Side-chain swaps in a nanobody against a bacterial ABM domain-containing protein

A glutamine, polar but flanked along its helix by alanines and a leucine, stands out on the largely helical surface examined here. It belongs to the target, a bacterial ABM domain-containing protein, against which a 118-residue nanobody was varied by script. All structures and effects on binding were computed from a model's assessment of the interface, and none was measured.

Target sequence: MFARVRITSGVPEKIDDGIRHFRENVVASYKDVAGFKGAYLLVNRKNGKVVGITLWDAEDNMRATEKASEQLRAAGSQVVSGTTPPPEEYEVVVQP

Starting nanobody: QVQLVESGGGLVQPGGSLRLSCVDSRSLVGFPFSNWYRQAPGKERELVAALFRGDSTLYADSVKGRFTISRDNAKNTVYLQMRDLKPEDTAVYYCNLTPVSSNEDDPWGQGTQVTVSS

Predicted complex (target, then binder):
Amino acid sequence: MFARVRITSGVPEKIDDGIRHFRENVVASYKDVAGFKGAYLLVNRKNGKVVGITLWDAEDNMRATEKASEQLRAAGSQVVSGTTPPPEEYEVVVQP
Amino acid sequence: QVQLVESGGGLVQPGGSLRLSCVDSRSLVGFPFSNWYRQAPGKERELVAALFRGDSTLYADSVKGRFTISRDNAKNTVYLQMRDLKPEDTAVYYCNLTPVSSNEDDPWGQGTQVTVSS
């Protein structure tokens, strides 16, 4: 299992807008996409940091969504008035 | 091959309105996003508006309240209604229909020029 991880630094006052964007636009866009296994959105309400994680059954399925992932990231960064460094990719080696 | 055709640009005075159209031979039902981008000379292409599968929308702060993205699935057409145009809106406008999974680079169309000057 593989994960794409994006960390966005935004303003705390816009974090709820970012949550809504992830739920309504990001997760919905990946529904029924080949290899999509789930997602997490982690938020730190004190500093406005948001960590988005999408999970994939195979590296090739994750990489096939790179273009869509970048457009969703650009929209999300705008929603929270923030910046997002390039994503990091991981193999999931422990999952309870 | 994908054929994206943008139209509806032109020369307008400040405060004017334009409606841009984007027609694609592919069915819009299969694409989760419909986007408008713009690029001014010497600047990077920036996202102006997005329309998502659930009809939720997102706008650049600079155009919020002035621009409206919409679609007509029966006509395979995405629109950008622009109102209260300002000189800062001068750019070439491009539409983009992004598949969620693709191993190919989608070509950008020629775009449509919007010029706002007195």
């Amino acid at each position: 299992m593989f994960a794409r991880v994006r960390i966005t630094s935004g303003v705390p006052e816009k974090i709820d807008d970012g949550i809504r964007h992830f739920r309504e636009n990001v997760v919905a866009s990946y529904k029924d996409v080949a290899g999509f296994k789930g997602a997490y959105l982690l938020v730190n309400r004190k500093n406005g940091k948001v960590v988005g994680i999408t999970l994939w059954d195979a590296e090739d399925n994750m990489r096939a969504t790179e273009k869509a992932s970048e457009q969703l990231r650009a929209a999300g960064s705008q929603v929270v008035s923030g910046t997002t460094p390039p994503p990091e990719e991981y193999e999931v080696v422990v999952q309870p | 091959q994908v054929q994206l055709v943008e139209s509806g640009g032109g020369l307008v005075q400040p405060g004017g309105s334009l409606r841009l159209s984007c027609v694609d031979s592919r069915s819009l039902v299969g694409f989760p996003f419909s986007n408008w981008y713009r690029q001014a000379p010497g600047k990077e292409r920036e996202l102006v508006a997005a329309l998502f599968r659930g009809d939720s929308t997102l706008y650049a702060d600079s155009v919020k309240g002035r621009f409206t993205i919409s679609r007509d699935n029966a006509k395979n057409t995405v629109y950008l209604q622009m109102r209260d145009l300002k000189p800062e809106d001068t750019a070439v406008y491009y539409c983009n229909l992004t598949p969620v999974s693709s191993n190919e680079d989608d070509p950008w169309g020629q775009g449509t020029q919007v010029t706002v000057s007195s």

Residues were numbered sequentially along each chain, without an antibody numbering scheme. Swaps fell in the binder's variable loops, CDR1, CDR2 and CDR3. The starting design had no reliable placement on the target, so its contacts could not be assigned.

Round 1 made the swap D105->E, lengthening an acidic CDR3 side chain that had no known partner. Next to the starting design, the variant was predicted to bind equally well. Its placement remained uncertain, and the swap was not kept.

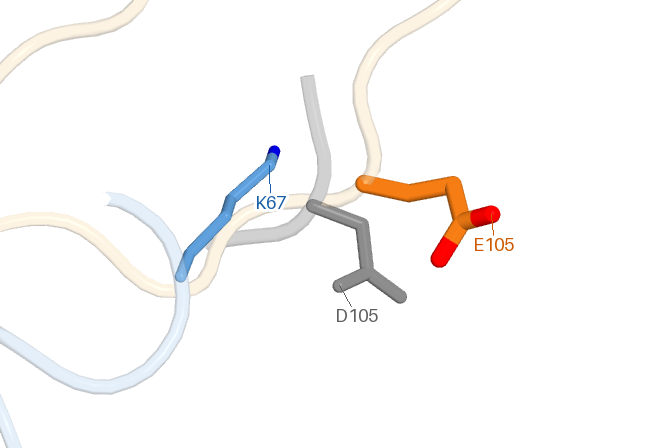
D105->E near target K67, with the old side chain in gray, the new one in orange and the target in blue. These views use one predicted model apiece and draw its polar contacts as dashes; the text goes by what most predictions agree on, which may be fewer bonds.

Round 2 tested N103->D, exchanging a CDR3 amide of undefined contacts for an acid of similar shape. Carrying it, the binder was expected to attach with equal firmness. D103 made no consistent contact with the target, which may be why the added charge mattered little. Asparagine stayed.

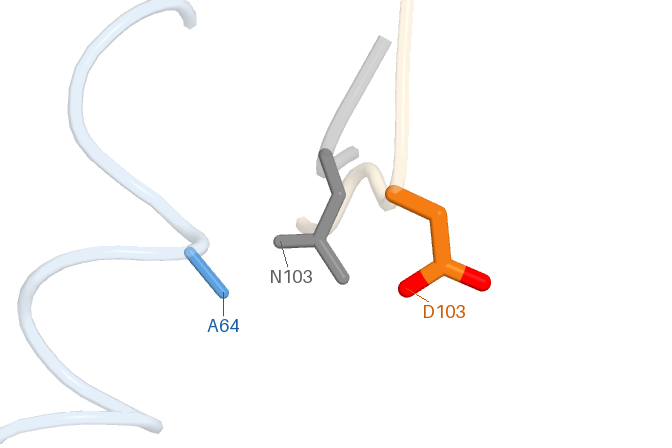
N103->D shown with target A64.

In round 3, F33->M replaced a CDR1 aromatic ring, its partners unknown, with a flexible hydrophobic chain. The swap produced no net change in computed binding and was set aside. M33 lay against target Q71 and L72, a plausible setting for a nonpolar side chain, although the contact brought no evident advantage.

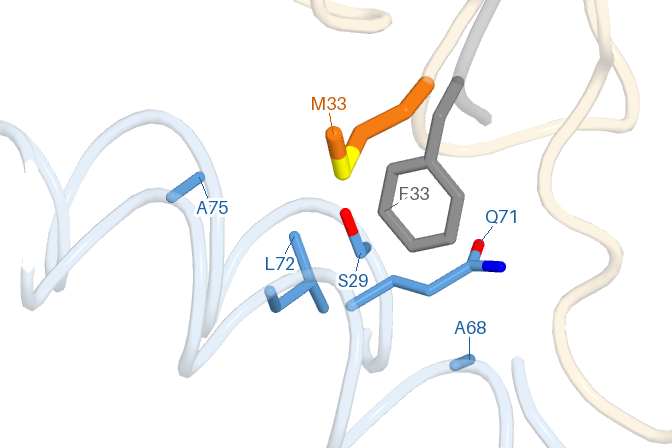
F33->M with target S29, A68, Q71, L72 and A75.

Round 4 combined F52->Y/L58->I/P99->A at positions without assigned contacts. It added a hydroxyl and shifted a side-chain branch in CDR2, and removed a rigid proline from CDR3. Compared with the starting design, the variant was predicted to bind about as well. It had no dependable pose from which to read the separate effects, and none of the swaps was retained.

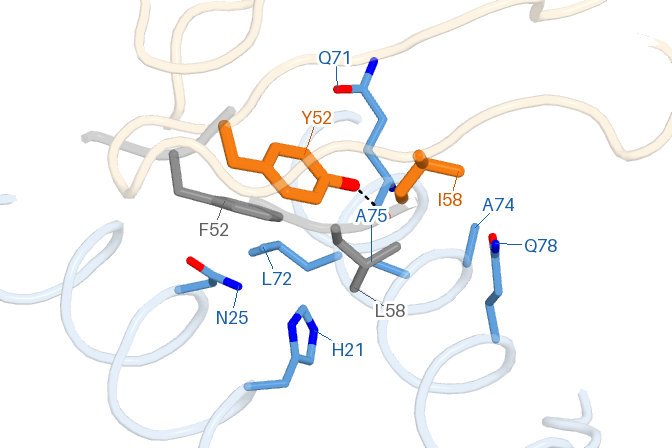
F52->Y/L58->I with target residues including N25, Q71, L72, A75 and Q78.

Round 5 introduced L58->E/V100->T/S101->M, placing an acid in CDR2 and a small polar residue and a methionine in CDR3. The old residues had no established partners. With these swaps, the binder was expected to hold the target with unchanged firmness. E58 formed a salt bridge with target R20, hydrogen-bonded to N25 and touched V79. T100 rested on target Y30 and V33, and M101 on V33, N61, A64 and T65. These chemically reasonable contacts did not explain the lack of gain, and the set was dropped.

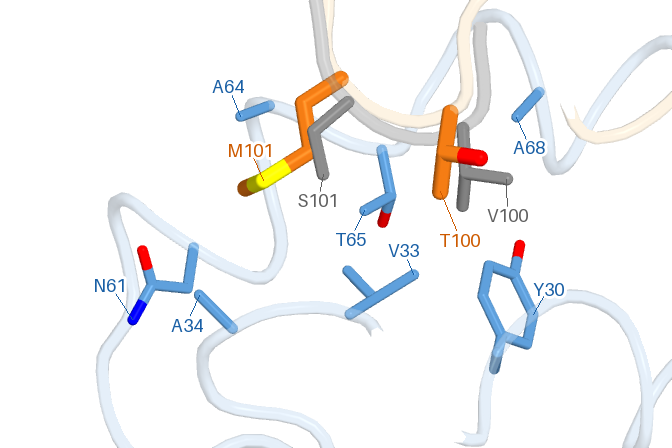
V100->T/S101->M with target residues including Y30, V33, N61, A64 and T65.

In round 6, D105->S removed a negative charge from CDR3, where the aspartate's surroundings were still undefined. This left modelled binding essentially unchanged. The serine variant could not be placed reliably either, and aspartate remained.

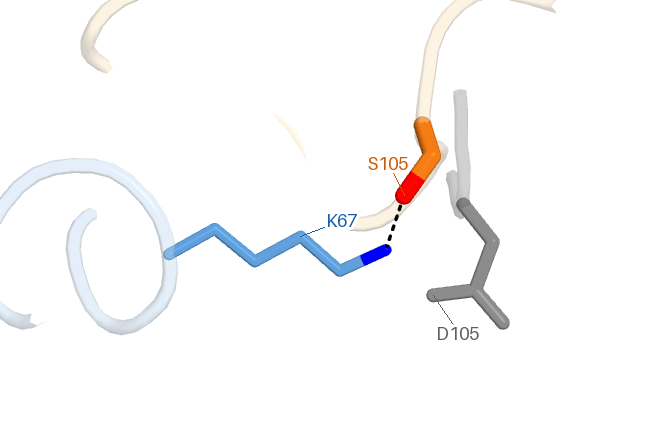
D105->S shown with target K67.

Round 7 enlarged a hydrophobic CDR3 residue of unknown contacts through V100->L. Next to the starting design, the variant was predicted to bind equally well. The extra carbon did not settle the binder on the target, and the swap was not adopted.

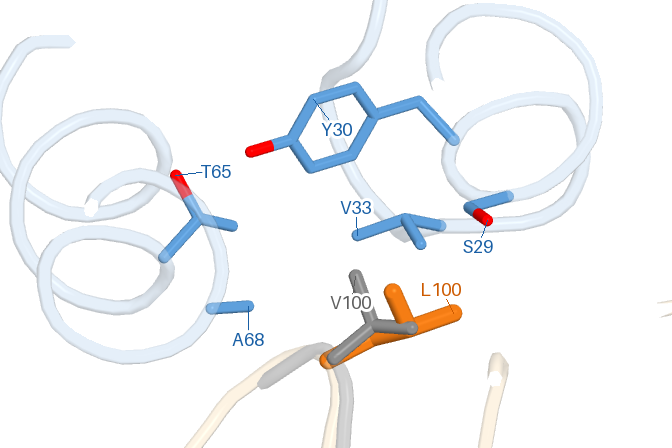
V100->L with target S29, Y30, V33, T65 and A68.

Round 8 tested Y59->E, trading a CDR2 aromatic residue with no assigned partner for an acid. The binder was expected to attach about as firmly as before. Its position stayed unresolved, leaving no structural account of why so large a chemical change was tolerated. Tyrosine was kept.

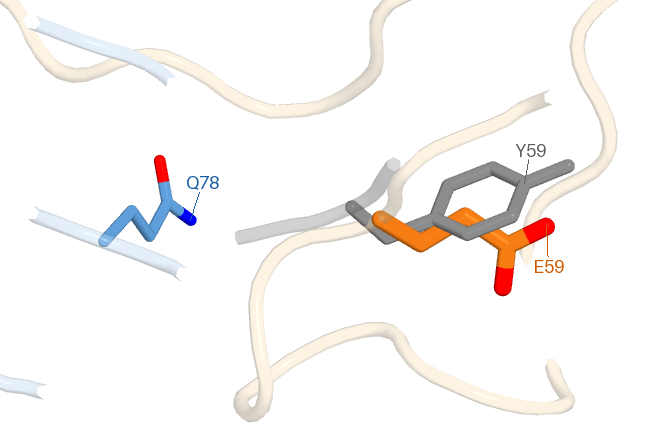
Y59->E shown with target Q78.

Round 9 combined P32->R/F33->V/D105->N, again at positions of undefined contacts. CDR1 gained a positive charge and a smaller hydrophobic residue, while CDR3 lost a negative charge. Together the swaps produced no net change in predicted binding. No trustworthy pose emerged, and they were discarded.

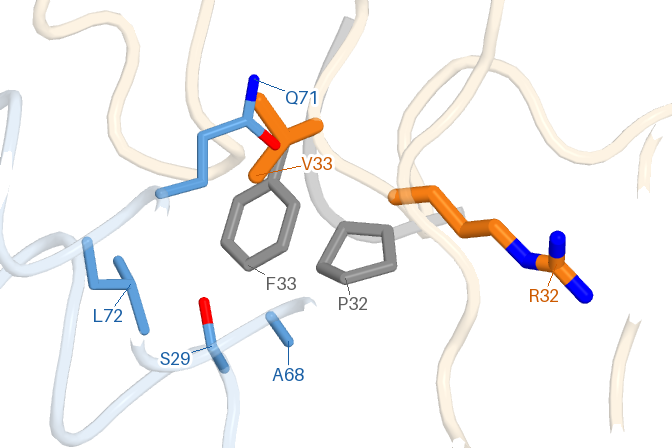
P32->R/F33->V with target S29, A68, Q71 and L72.

In round 10, F33->K put a long, positively charged side chain in place of the CDR1 phenylalanine, whose partners were still unknown. Relative to the starting design, the variant was predicted to bind worse, and it was rejected. No contacts could be assigned to the lysine. Since methionine had been tolerated here, as had valine alongside other swaps, the position probably preferred a nonpolar side chain to a positive charge.

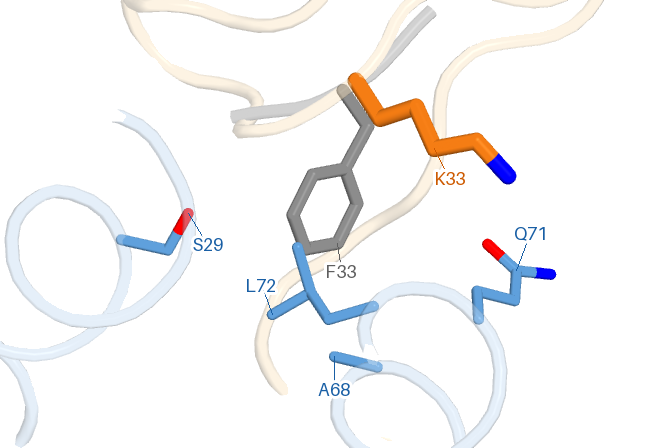
F33->K with target S29, A68, Q71 and L72.

Round 11 made the swap L58->R, bringing a positive charge to a CDR2 position without established contacts. Carrying it, the binder was expected to attach with equal firmness. R58 leaned on target A74 and Q78 without forming a salt bridge, so its charge apparently went unused. The starting sequence remained the best design so far.

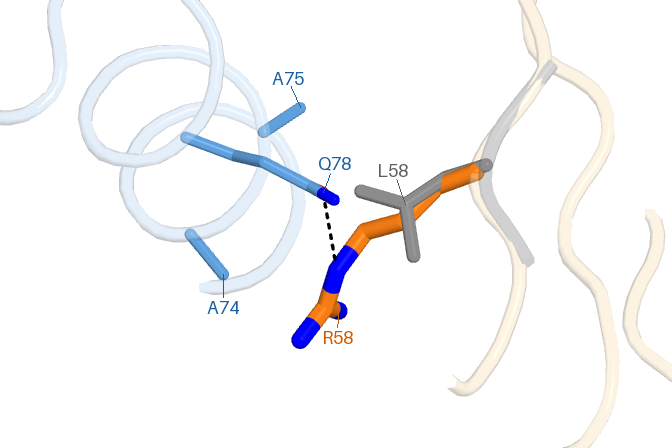
L58->R with target A74, A75 and Q78, the old binder superimposed on the new pose.

Round 12 tested S56->G, removing the side chain of a CDR2 serine that had no known partner. The swap produced a large gain in predicted binding. The backbone of G56 hydrogen-bonded to target N25, and the binder now had a definable interface. Glycine permits backbone angles that other residues disfavor, so it may have let CDR2 turn and approach the helix bearing N25. This variant became the best design so far.

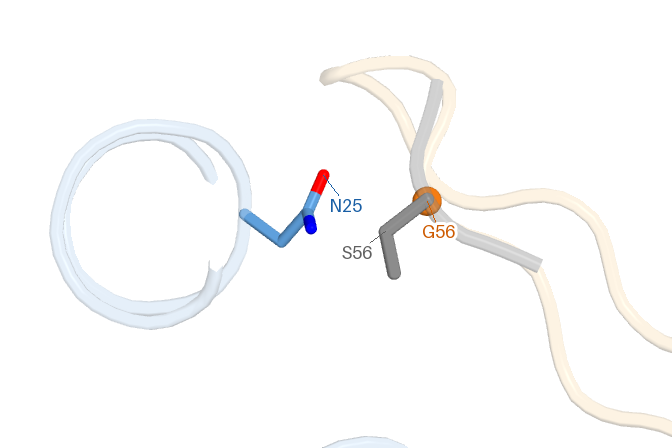
S56->G with target N25, the old binder superimposed on the new pose.

Round 13 applied F33->I to that design, in which the CDR1 phenylalanine lay against target S29, A68, Q71 and L72. Next to the best design so far, the variant was predicted to bind better. I33 touched a smaller patch, target A68 and Q71. Elsewhere, binder R53 gained a salt bridge with target D32, L58 reached target Q78 and V100 reached target A68, while the G54 backbone lost a hydrogen bond to target N25. A more compact hydrophobic residue may have allowed the neighboring loops to seat more closely. Valine had shown no such benefit, but it was tested with other swaps and without G56. I33 was carried forward.

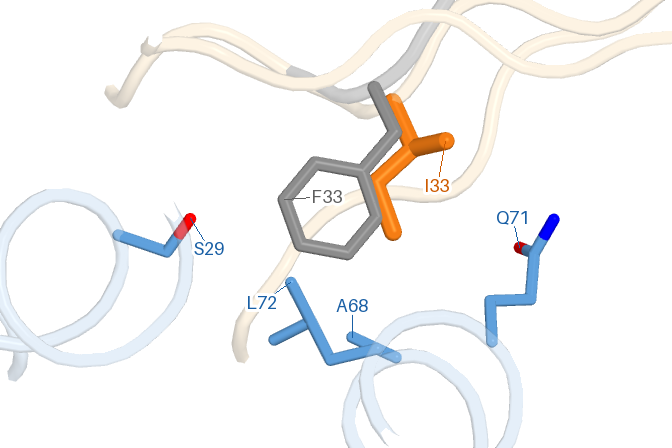
F33->I with target S29, A68, Q71 and L72.

In round 14, G54->T added a branched polar side chain to CDR2, where the glycine only grazed target E24 and N25. Carrying it, the binder was expected to attach far less firmly. This was despite T54 resting on target E24 and hydrogen-bonding to both the E24 backbone and N25. The contacts alone did not explain the loss. Threonine restricts the backbone and may have strained a turn that depended on glycine, which was retained.

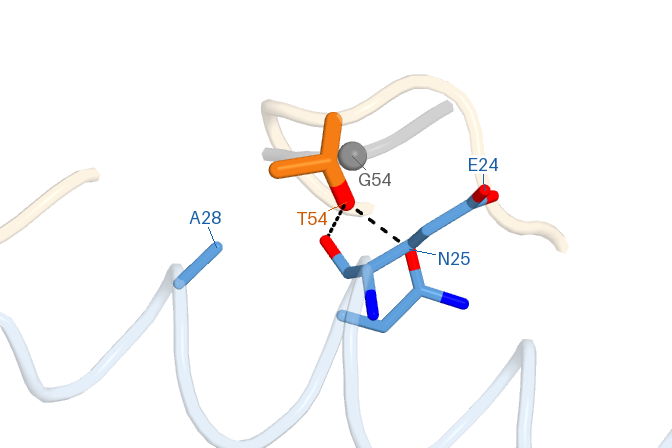
G54->T with target E24, N25 and A28.

Round 15 combined F52->Y/L58->F/V100->L, each a larger side chain. In CDR2, F52 had contacted target N25, Q71, L72 and A75, and L58 had contacted A74, A75 and Q78. In CDR3, V100 had lain against target S29, Y30, V33 and A68. Introduced into the best design so far, the set produced a gain in computed binding and was kept whole.

Y52 stayed against target N25, Q71 and L72 and added a hydrogen bond to Q71. F58 covered target A75, Q78 and V79, and L100 touched S29 and V33. In the binder's framework, L47 met target A75 and D61 formed a salt bridge with target K14. The backbone hydrogen bond to target N25 passed from binder G56 to T57, while hydrogen bonds were lost between binder R53 and the target A28 backbone, and between the binder Y59 backbone and target Q78. A hydroxyl paired with the glutamine and a broad ring on a mostly nonpolar patch were both plausible contributors, but no swap was isolated in this background.

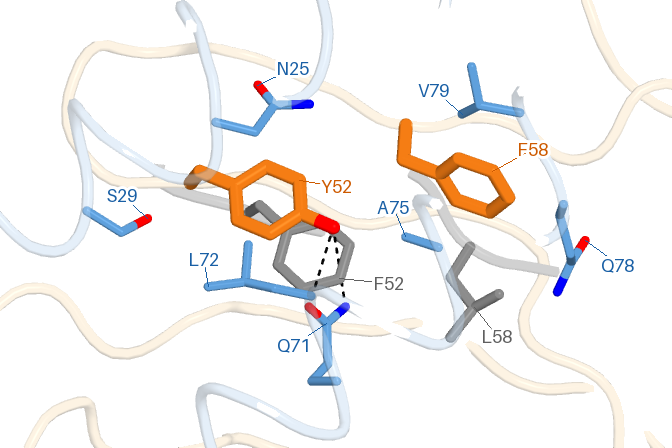
F52->Y/L58->F with target residues including N25, Q71, L72, A75, Q78 and V79.

Round 16 tested S101->A, removing the hydroxyl from a CDR3 serine that only brushed target V33 and A64. Next to the best design so far, the variant was predicted to bind equally well. A101 was just as peripheral, which probably accounted for the neutral result, although binder R53 gained packing against target D32. Serine stayed.

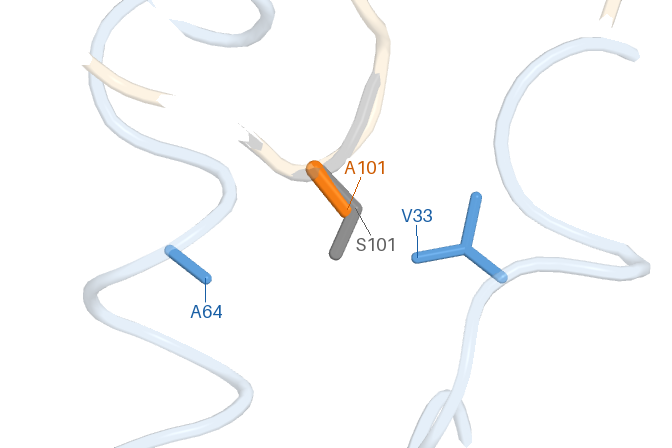
S101->A with target V33 and A64.

In round 17, V29->S placed a polar residue at a CDR1 position that made no lasting contact with the target. The binder was expected to attach with the same firmness. The new serine also stayed off the target, suggesting that this position contributed little. The backbone hydrogen bond between binder E104 and target K67 disappeared without evident cost, and the swap was not kept.

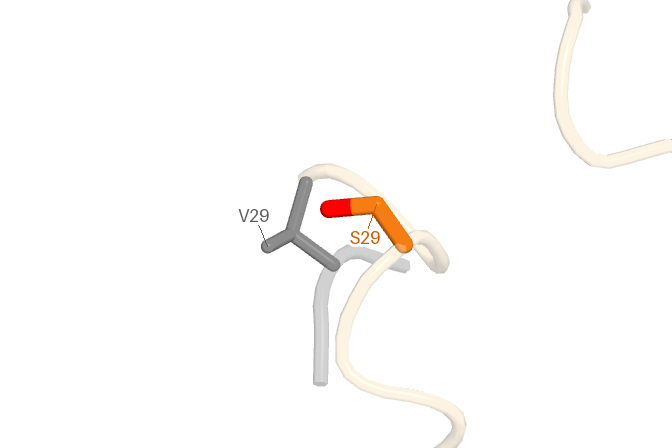
V29->S, with no target residue near enough to be drawn.

Round 18 made the swap E104->D, shortening a CDR3 acid whose backbone hydrogen-bonded to target K67. It produced a loss in predicted binding. D104 preserved both the charge and that bond, so the contacts did not account for the result. Aspartate may have favored a different loop shape, and glutamate was retained.

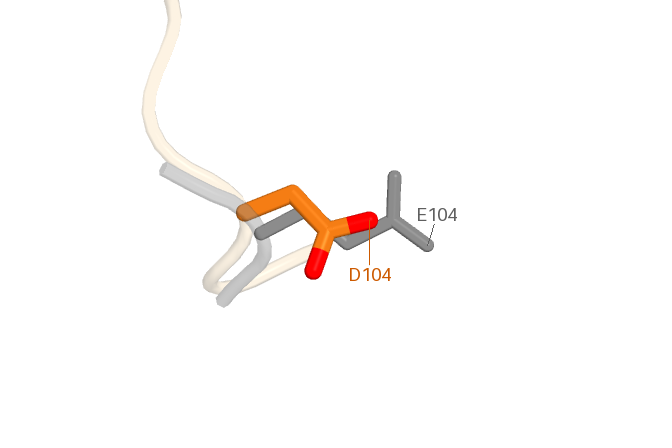
E104->D, with no target residue near enough to be drawn.

Round 19 tested L100->P in CDR3, where the leucine rested on target S29 and V33. Compared with the best design so far, the variant was predicted to bind worse. P100 kept only the V33 contact, and binder I33 lost touch with target A68. Proline has a shorter reach and constrains the backbone, so it probably disturbed the packing both locally and in the adjacent loop. Leucine stayed.

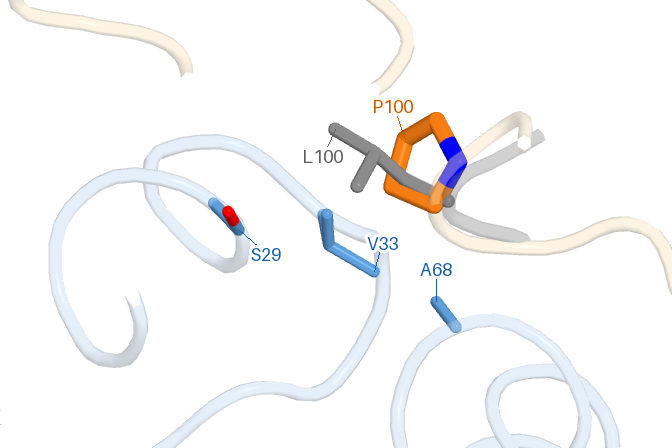
L100->P with target S29, V33 and A68.

The best design overall came from round 15 and carried F33->I/F52->Y/S56->G/L58->F/V100->L. It had a confidently modelled interface and was predicted to bind far better than the starting nanobody.

Final sequence: QVQLVESGGGLVQPGGSLRLSCVDSRSLVGFPISNWYRQAPGKERELVAALYRGDGTFYADSVKGRFTISRDNAKNTVYLQMRDLKPEDTAVYYCNLTPLSSNEDDPWGQGTQVTVSS

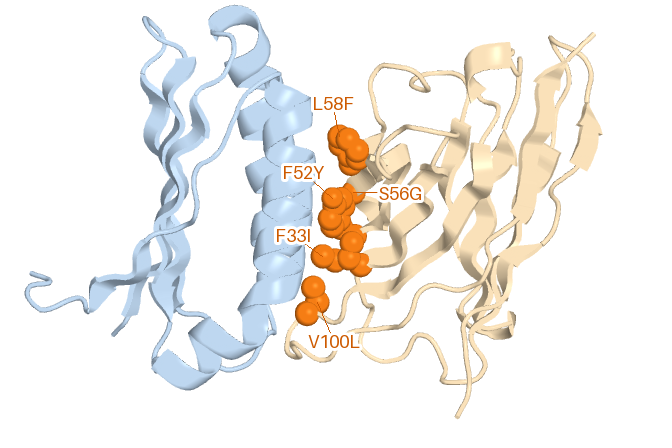
The whole final complex, with the target in pale blue, the binder in pale orange and side chains that differ from the start as orange spheres.

Taken together, the predictions favored a binder that surrounded target Q71 with hydrophobic packing and hydrogen-bond partners. Isoleucine at binder position 33 lay against target A68, Q71 and L72 in the final model, while binder N35 and Y52 hydrogen-bonded to Q71. Nonpolar side chains extended this center, with binder F58 on target A75, Q78 and V79, L47 on A75, and L100 on S29 and V33. The support for Y52, F58 and L100 applied to them as a group. In CDR2, the predictions favored glycine at both 54 and 56, with the loop backbone meeting target N25.

Around this core, the favored design matched charges, pairing binder R53 with target D32, D61 with target K14, and D105 with target K67. CDR3 also followed the target from R63 to A68, through packing by binder T98 and N103 and backbone-mediated hydrogen bonds involving S102, N103 and E104. Most of these roles were read from the final model and were not tested by swaps in it. The predictions argued against lysine at binder position 33, proline at 100, aspartate at 104 and, most strongly, threonine at 54, where added hydrogen bonds did not make up for the loss of glycine.